Engineer: This nanobody covers a patch of strands, helices and loops on the bacterial nitrogen regulatory protein P-II. Numbering is sequential along each chain.

Target: MLHSGATYCKQGVTELKKVEAIIRPFKLDEVKIALVNAGIVGMTVSEVRGFGRQKGQTERYRGSEYTVEFLQKLKIEIVVEDDQVDMVVDKIIVAARTGEIGDGKIFITPVDSIIRIRTGEKNQEAI

Starting binder: EVQLVESGGGLVQPGGSLRLSCAASGFTFKLAQTIGWVRRAPGKGEELVARISLDSGKTYYADSVKGRFTISADISKNTAYLQMNSLRVEDTAVYYCARRVFDFWEGEYQAIWGQGTLVTVSS

The two are predicted to dock like this:
Amino acid sequence: MLHSGATYCKQGVTELKKVEAIIRPFKLDEVKIALVNAGIVGMTVSEVRGFGRQKGQTERYRGSEYTVEFLQKLKIEIVVEDDQVDMVVDKIIVAARTGEIGDGKIFITPVDSIIRIRTGEKNQEAI
Amino acid sequence: EVQLVESGGGLVQPGGSLRLSCAASGFTFKLAQTIGWVRRAPGKGEELVARISLDSGKTYYADSVKGRFTISADISKNTAYLQMNSLRVEDTAVYYCARRVFDFWEGEYQAIWGQGTLVTVSS
């Protein structure tokens, strides 16, 4: 006998957060495994390029005709309940860290609402 | 086979206590999950009684059971518990355990439900 998920899913709804981690591409498998082992269901991965740190060679002059190069990273996005954020962030850090500049960063943002494209239904009730 | 198995229900007098157990079979509890107890009294709809987040231990209780019921979990044993004290006739219901996780891809919670265990509080 199937029970209505609506009661459990609607009562006690908690705030959701999106966790966005930009990581080194070769760390994808380790981060994915850590998150799956923590019980995360559903994630997206996208390829991104970025730069930071302004240093030497791009400032030498016209003889060096190139600008700061974009470096490839991977972006992982997940949504979790607010009280799960610290645990998830720790799992990502442990899995992705090398100790060198360029290990990436994690952004945490609130999720006001989620809308299912197939049905148009909203599943965010807490805000 | 993935399932939750409840146990510990039975007949008890008002003022008595029972401890319900909910054991996972075919899967393990994970930190990014929550366990809840839902009850259905005869002729009534479903009521979320208690919920626990497995990573933080944060709990929720319905107003009708606050101070009398305590939810807990032992991840190492893949088991959650509901300690029910000071039971009342209105607590008579089938109690169901559920494991909940938010599925980012589908944009909804997913749940595994148990088959239920009957609690009868008879004066």

Analyst: All structures and binding changes here are computed, and none is confirmed by measurement.

Engineer: What's the likely effect of the binder substitution L31G, in CDR1?

Analyst: Likely a loss in binding. Leucine rests against target M87 and makes a backbone hydrogen bond with target A38. The variant cannot be placed reliably, but losing the nonpolar side chain probably matters.

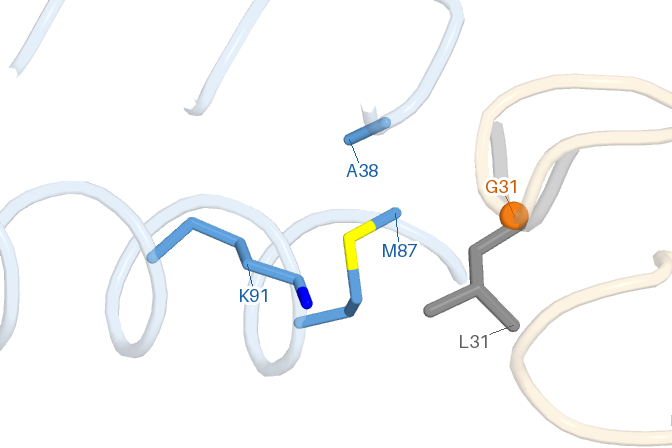
L31G, with the old side chain gray, the new residue orange, and target A38, M87 and K91 blue. Dashes in these pictures mark polar contacts in a single prediction; only those that persist from model to model count as bonds in the text.

Engineer: Judge S53N, in CDR2: does binding drop?

Analyst: Yes, it is predicted to drop. Serine hydrogen-bonds to target D83. Asparagine's placement is uncertain, though it may be too bulky here.

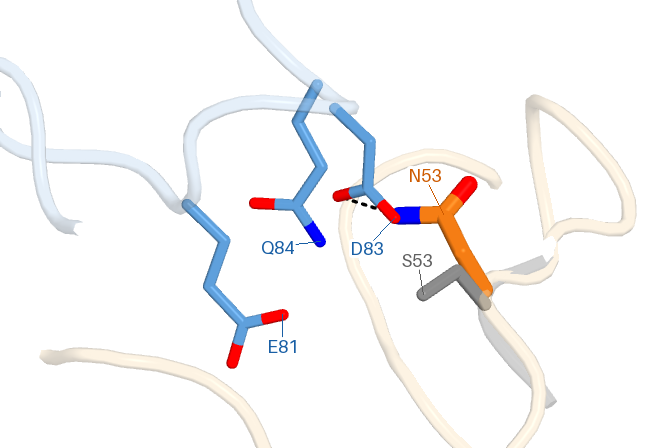
S53N with target E81, D83 and Q84.

Engineer: For A32S, in CDR1, which way does binding move?

Analyst: Sharply downward, as modelled. Alanine nestles against target G39 and I40, its backbone bonded to A38. No dependable structure emerges, but a hydroxyl may suit that snug spot poorly.

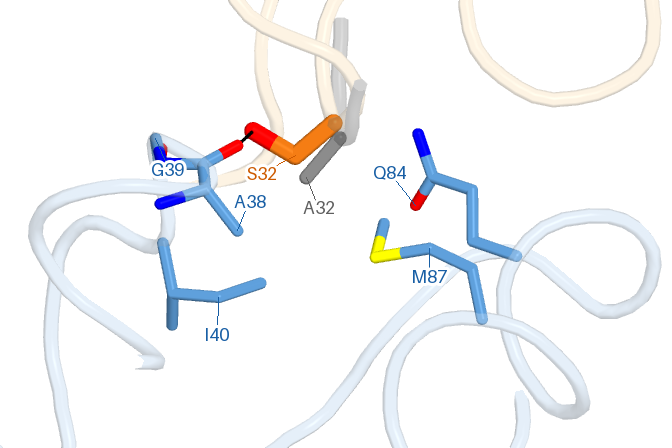
A32S with target A38, G39 and I40.

Engineer: What's the likely effect of L31P?

Analyst: Likely no real change, so leucine stays. Proline loses the backbone hydrogen bond but touches target A38 and M87, while binder K30 gains a bond to the backbone of target N37. Set beside glycine, this suggests that nonpolar contact counts here.

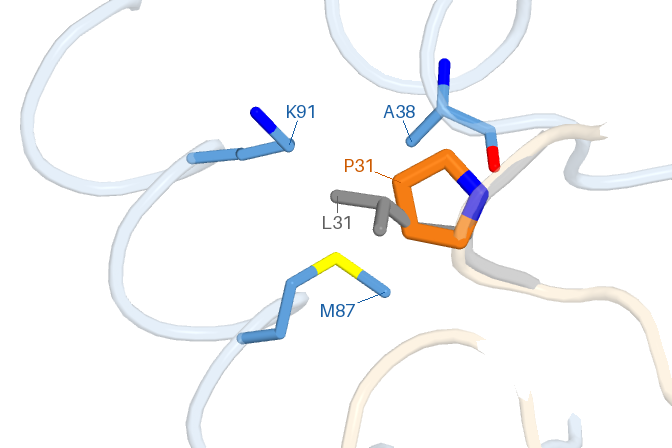
L31P with target A38, M87 and K91.

Engineer: Judge F102G, in CDR3: does binding drop?

Analyst: Yes, predicted binding drops steeply. The ring lies against target L16, V79 and I114. Glycine presumably leaves that hydrophobic patch uncovered, although the variant's geometry is uncertain.

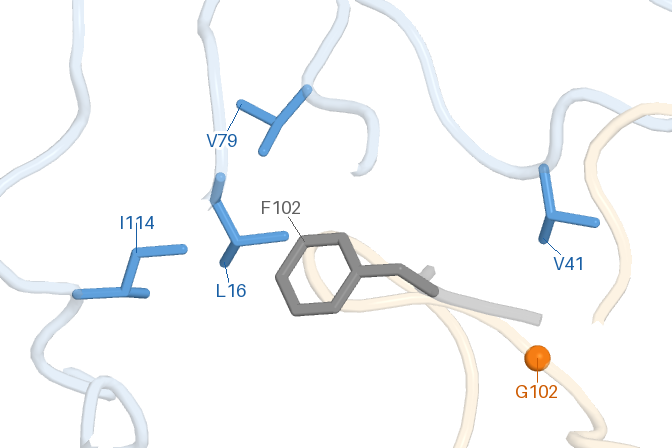
F102G laid onto the earlier design's pose, with target L16, V41, V79 and I114.

Engineer: For D55P, in CDR2, what is the direction of any change?

Analyst: Upward: predicted binding improves, making this the running best. Both residues touch target Q84 and M87, but proline removes a negative charge near target D83, probably relieving repulsion. Binder R51 also gains a hydrogen bond to the backbone of target I127, while binder S53 loses its bond to D83.

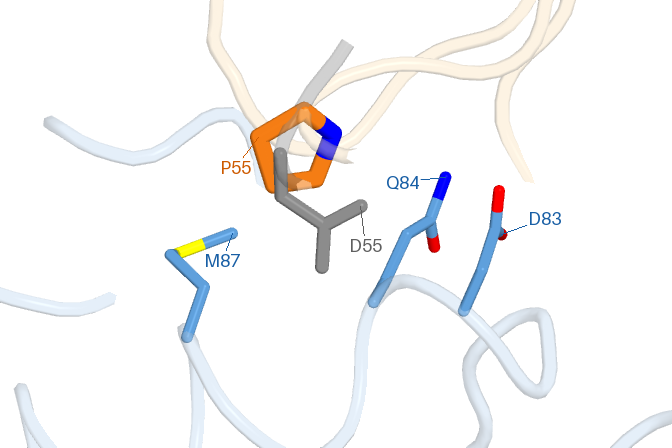
D55P with target D83, Q84 and M87.

Engineer: What's the likely effect of adding S53D?

Analyst: Likely a large loss. Serine now only grazes target E81 and D83. The variant has no trustworthy placement, but aspartate, like asparagine, adds bulk, and those acidic neighbours probably repel it too.

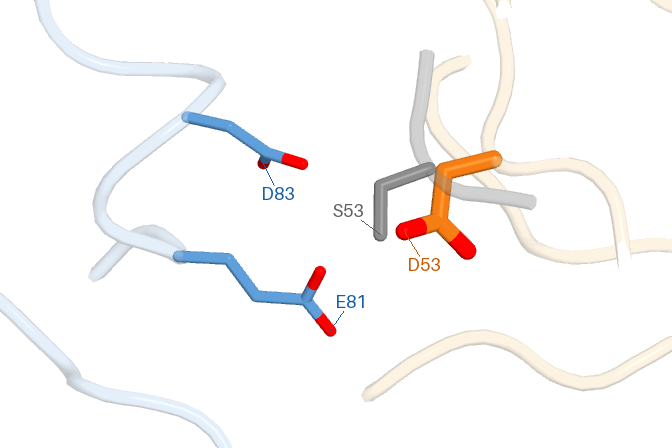
S53D with target E81 and D83.

Engineer: Judge V101T, in CDR3: does binding drop?

Analyst: Yes, it drops in the prediction. Threonine keeps valine's contact with target V41, but its hydroxyl may be a poorer partner for that nonpolar residue. Binder R51 also loses its bond to target I127.

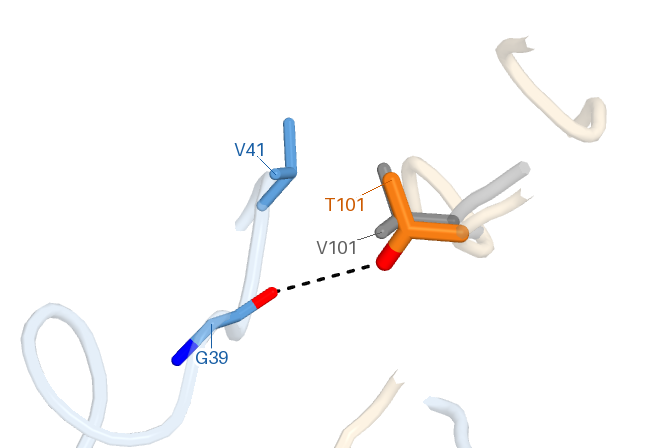
V101T with target G39 and V41.

Engineer: For R100G, also in CDR3, which way does binding go?

Analyst: Downward: computed binding deteriorates greatly. Arginine forms salt bridges with target E81 and E125, and hydrogen-bonds to T14 and the I127 backbone. The variant's arrangement is unresolved, but glycine cannot supply that network, which probably explains the loss.

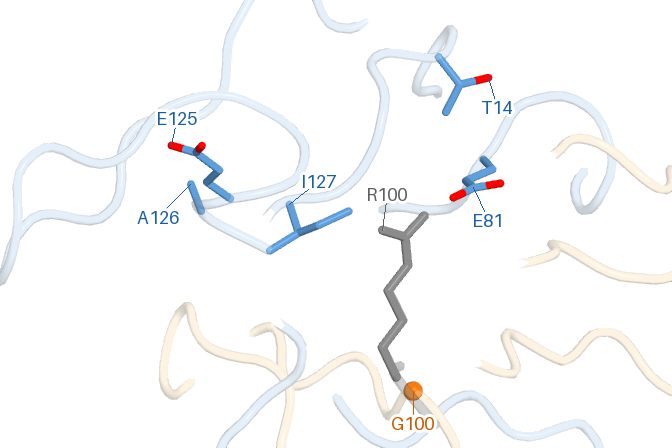
R100G with target T14, E81, E125 and I127.

Engineer: What's the likely effect of F102Y?

Analyst: Likely a loss in binding. Tyrosine still meets target L16, V79 and I114, but its hydroxyl may be unwelcome among them. Binder R100 also loses its salt bridge to target E125. Together with glycine, this suggests the patch prefers wholly nonpolar bulk.

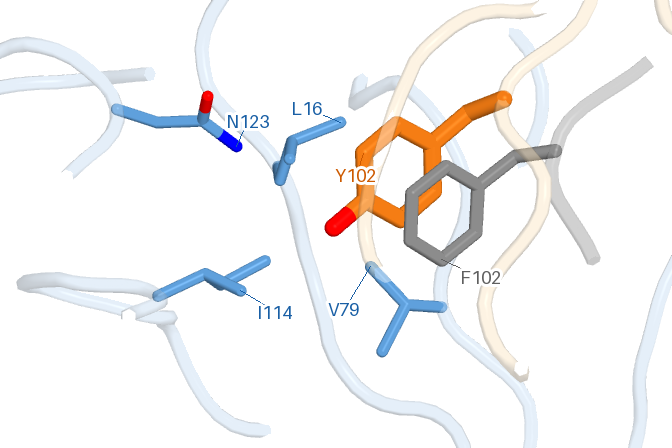
F102Y with target L16, V79, I114 and N123.

Engineer: Judge Q33L, in CDR1: does binding drop?

Analyst: Yes, a large drop is predicted. Glutamine only brushes target Q84, and the leucine variant cannot be positioned with confidence. The contacts don't explain this result.

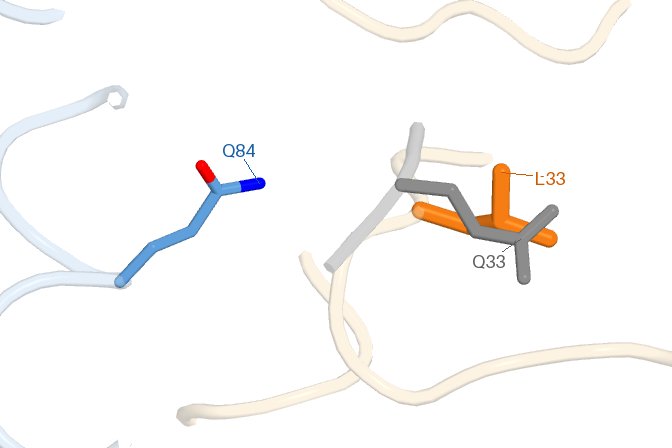
Q33L with target Q84.

Engineer: For D103W, in CDR3, what is the direction of any change?

Analyst: Steeply downward, as computed. Aspartate leans on target V41, whereas tryptophan finds no lasting contact. The binder shifts, and its L31 loses both the bond to target A38 and the contact with M87. The large ring may not fit the original arrangement.

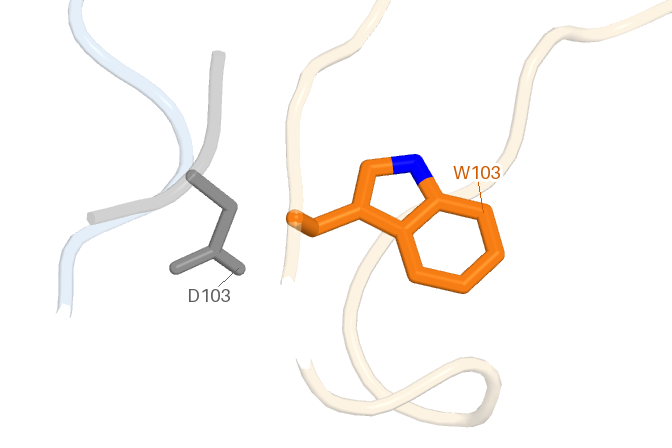
D103W, with the old binder laid onto the new pose and no target residue close enough to draw.

Engineer: What's the likely effect of A111V, in CDR3?

Analyst: Likely a gain, and it joins D55P in the running best. Alanine skims target A126, and valine lightly reaches I127 too. Binder R100 gains a bond to the backbone of target E125 and binder Y109 meets target Q124, though binder F104 loses its backbone bond to target V41. The benefit may be indirect.

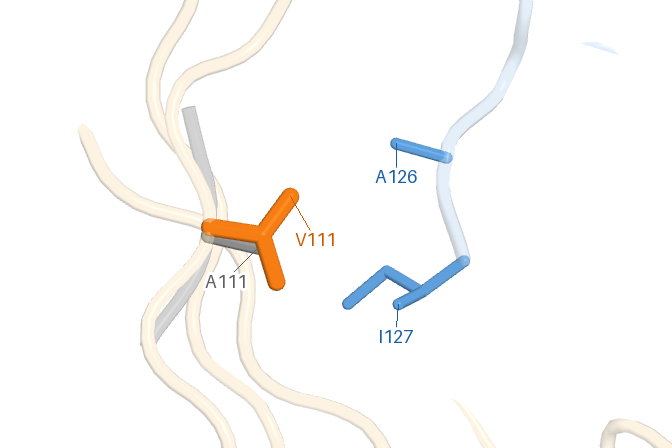
A111V with target A126 and I127.

Engineer: Judge F104N, in CDR3: does binding drop?

Analyst: No, predicted binding climbs, and the running best takes this substitution. Phenylalanine lies across target M43, T44, E77, I78 and V79. Asparagine keeps I78 and V79, meets G42, restores the backbone bond with V41, and adds hydrogen bonds to the V41 and V79 backbones. Its amide seems to satisfy polar groups that a ring cannot. Binder E106 also gains a salt bridge with target R118.

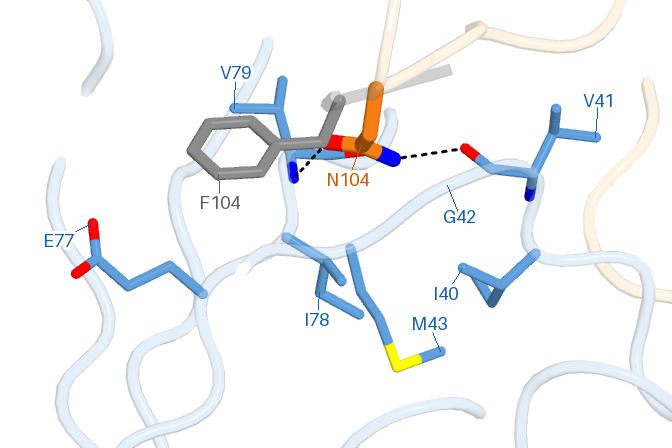
F104N with target V41, G42, M43, I78 and V79.

Engineer: For R51N, in CDR2, which way does binding move?

Analyst: No directional change is predicted, so arginine stays. Arginine bonds to the backbones of target G12 and I127, while asparagine keeps only G12. Binder R100 loses hydrogen bonds too, but new contacts from binder T34, G36 and V38 to target Y8 may compensate.

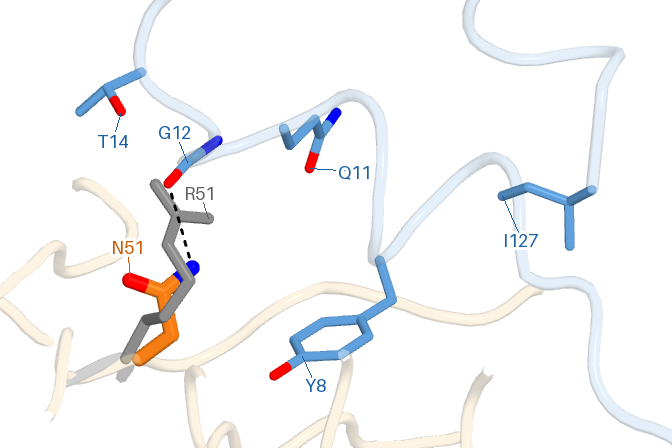
R51N with target Y8, G12, T14 and I127.

Engineer: What's the likely effect of I35A, in CDR1?

Analyst: Likely no real change, so isoleucine stays. Either residue makes only glancing contact with target I127, suggesting this side chain adds little to the interface.

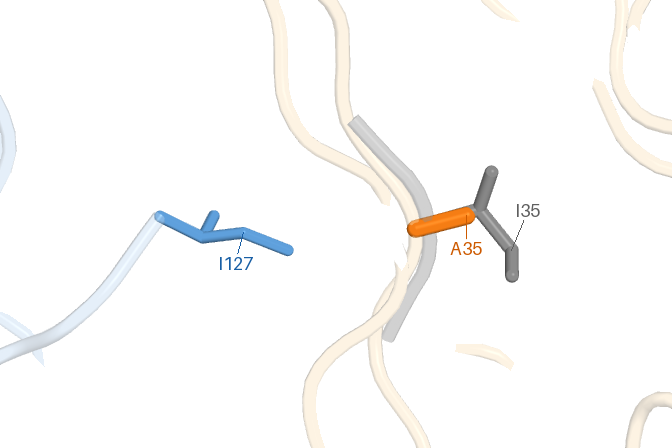
I35A with target I127.

Engineer: Which design is best overall?

Analyst: The one carrying D55P, F104N and A111V, which is predicted to bind far better than the start, with a confidently modelled interface.

Its sequence: EVQLVESGGGLVQPGGSLRLSCAASGFTFKLAQTIGWVRRAPGKGEELVARISLPSGKTYYADSVKGRFTISADISKNTAYLQMNSLRVEDTAVYYCARRVFDNWEGEYQVIWGQGTLVTVSS

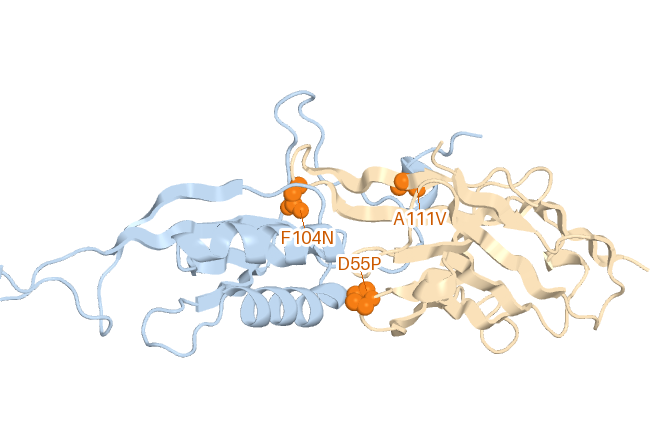
The final complex, with the target pale blue, the binder pale orange, and side chains that differ from the start as orange spheres.

Engineer: What does this target want from a binder?

Analyst: In CDR3, the predictions favor arginine at 100 for target E81 and E125, nonpolar valine at 101, phenylalanine at 102 for the hydrophobic patch, asparagine at 104 for the target's backbone, and valine at 111. In the other loops, they favor leucine or proline at 31 against target M87, small residues at 32 and 53 (alanine and serine), and uncharged proline at 55.

They argue against acidic side chains near target D83, hydroxyls at binder positions 32, 101 and 102, glycine at 31, 100 or 102, a bulky ring at 103 and, for unclear reasons, leucine in place of glutamine at 33.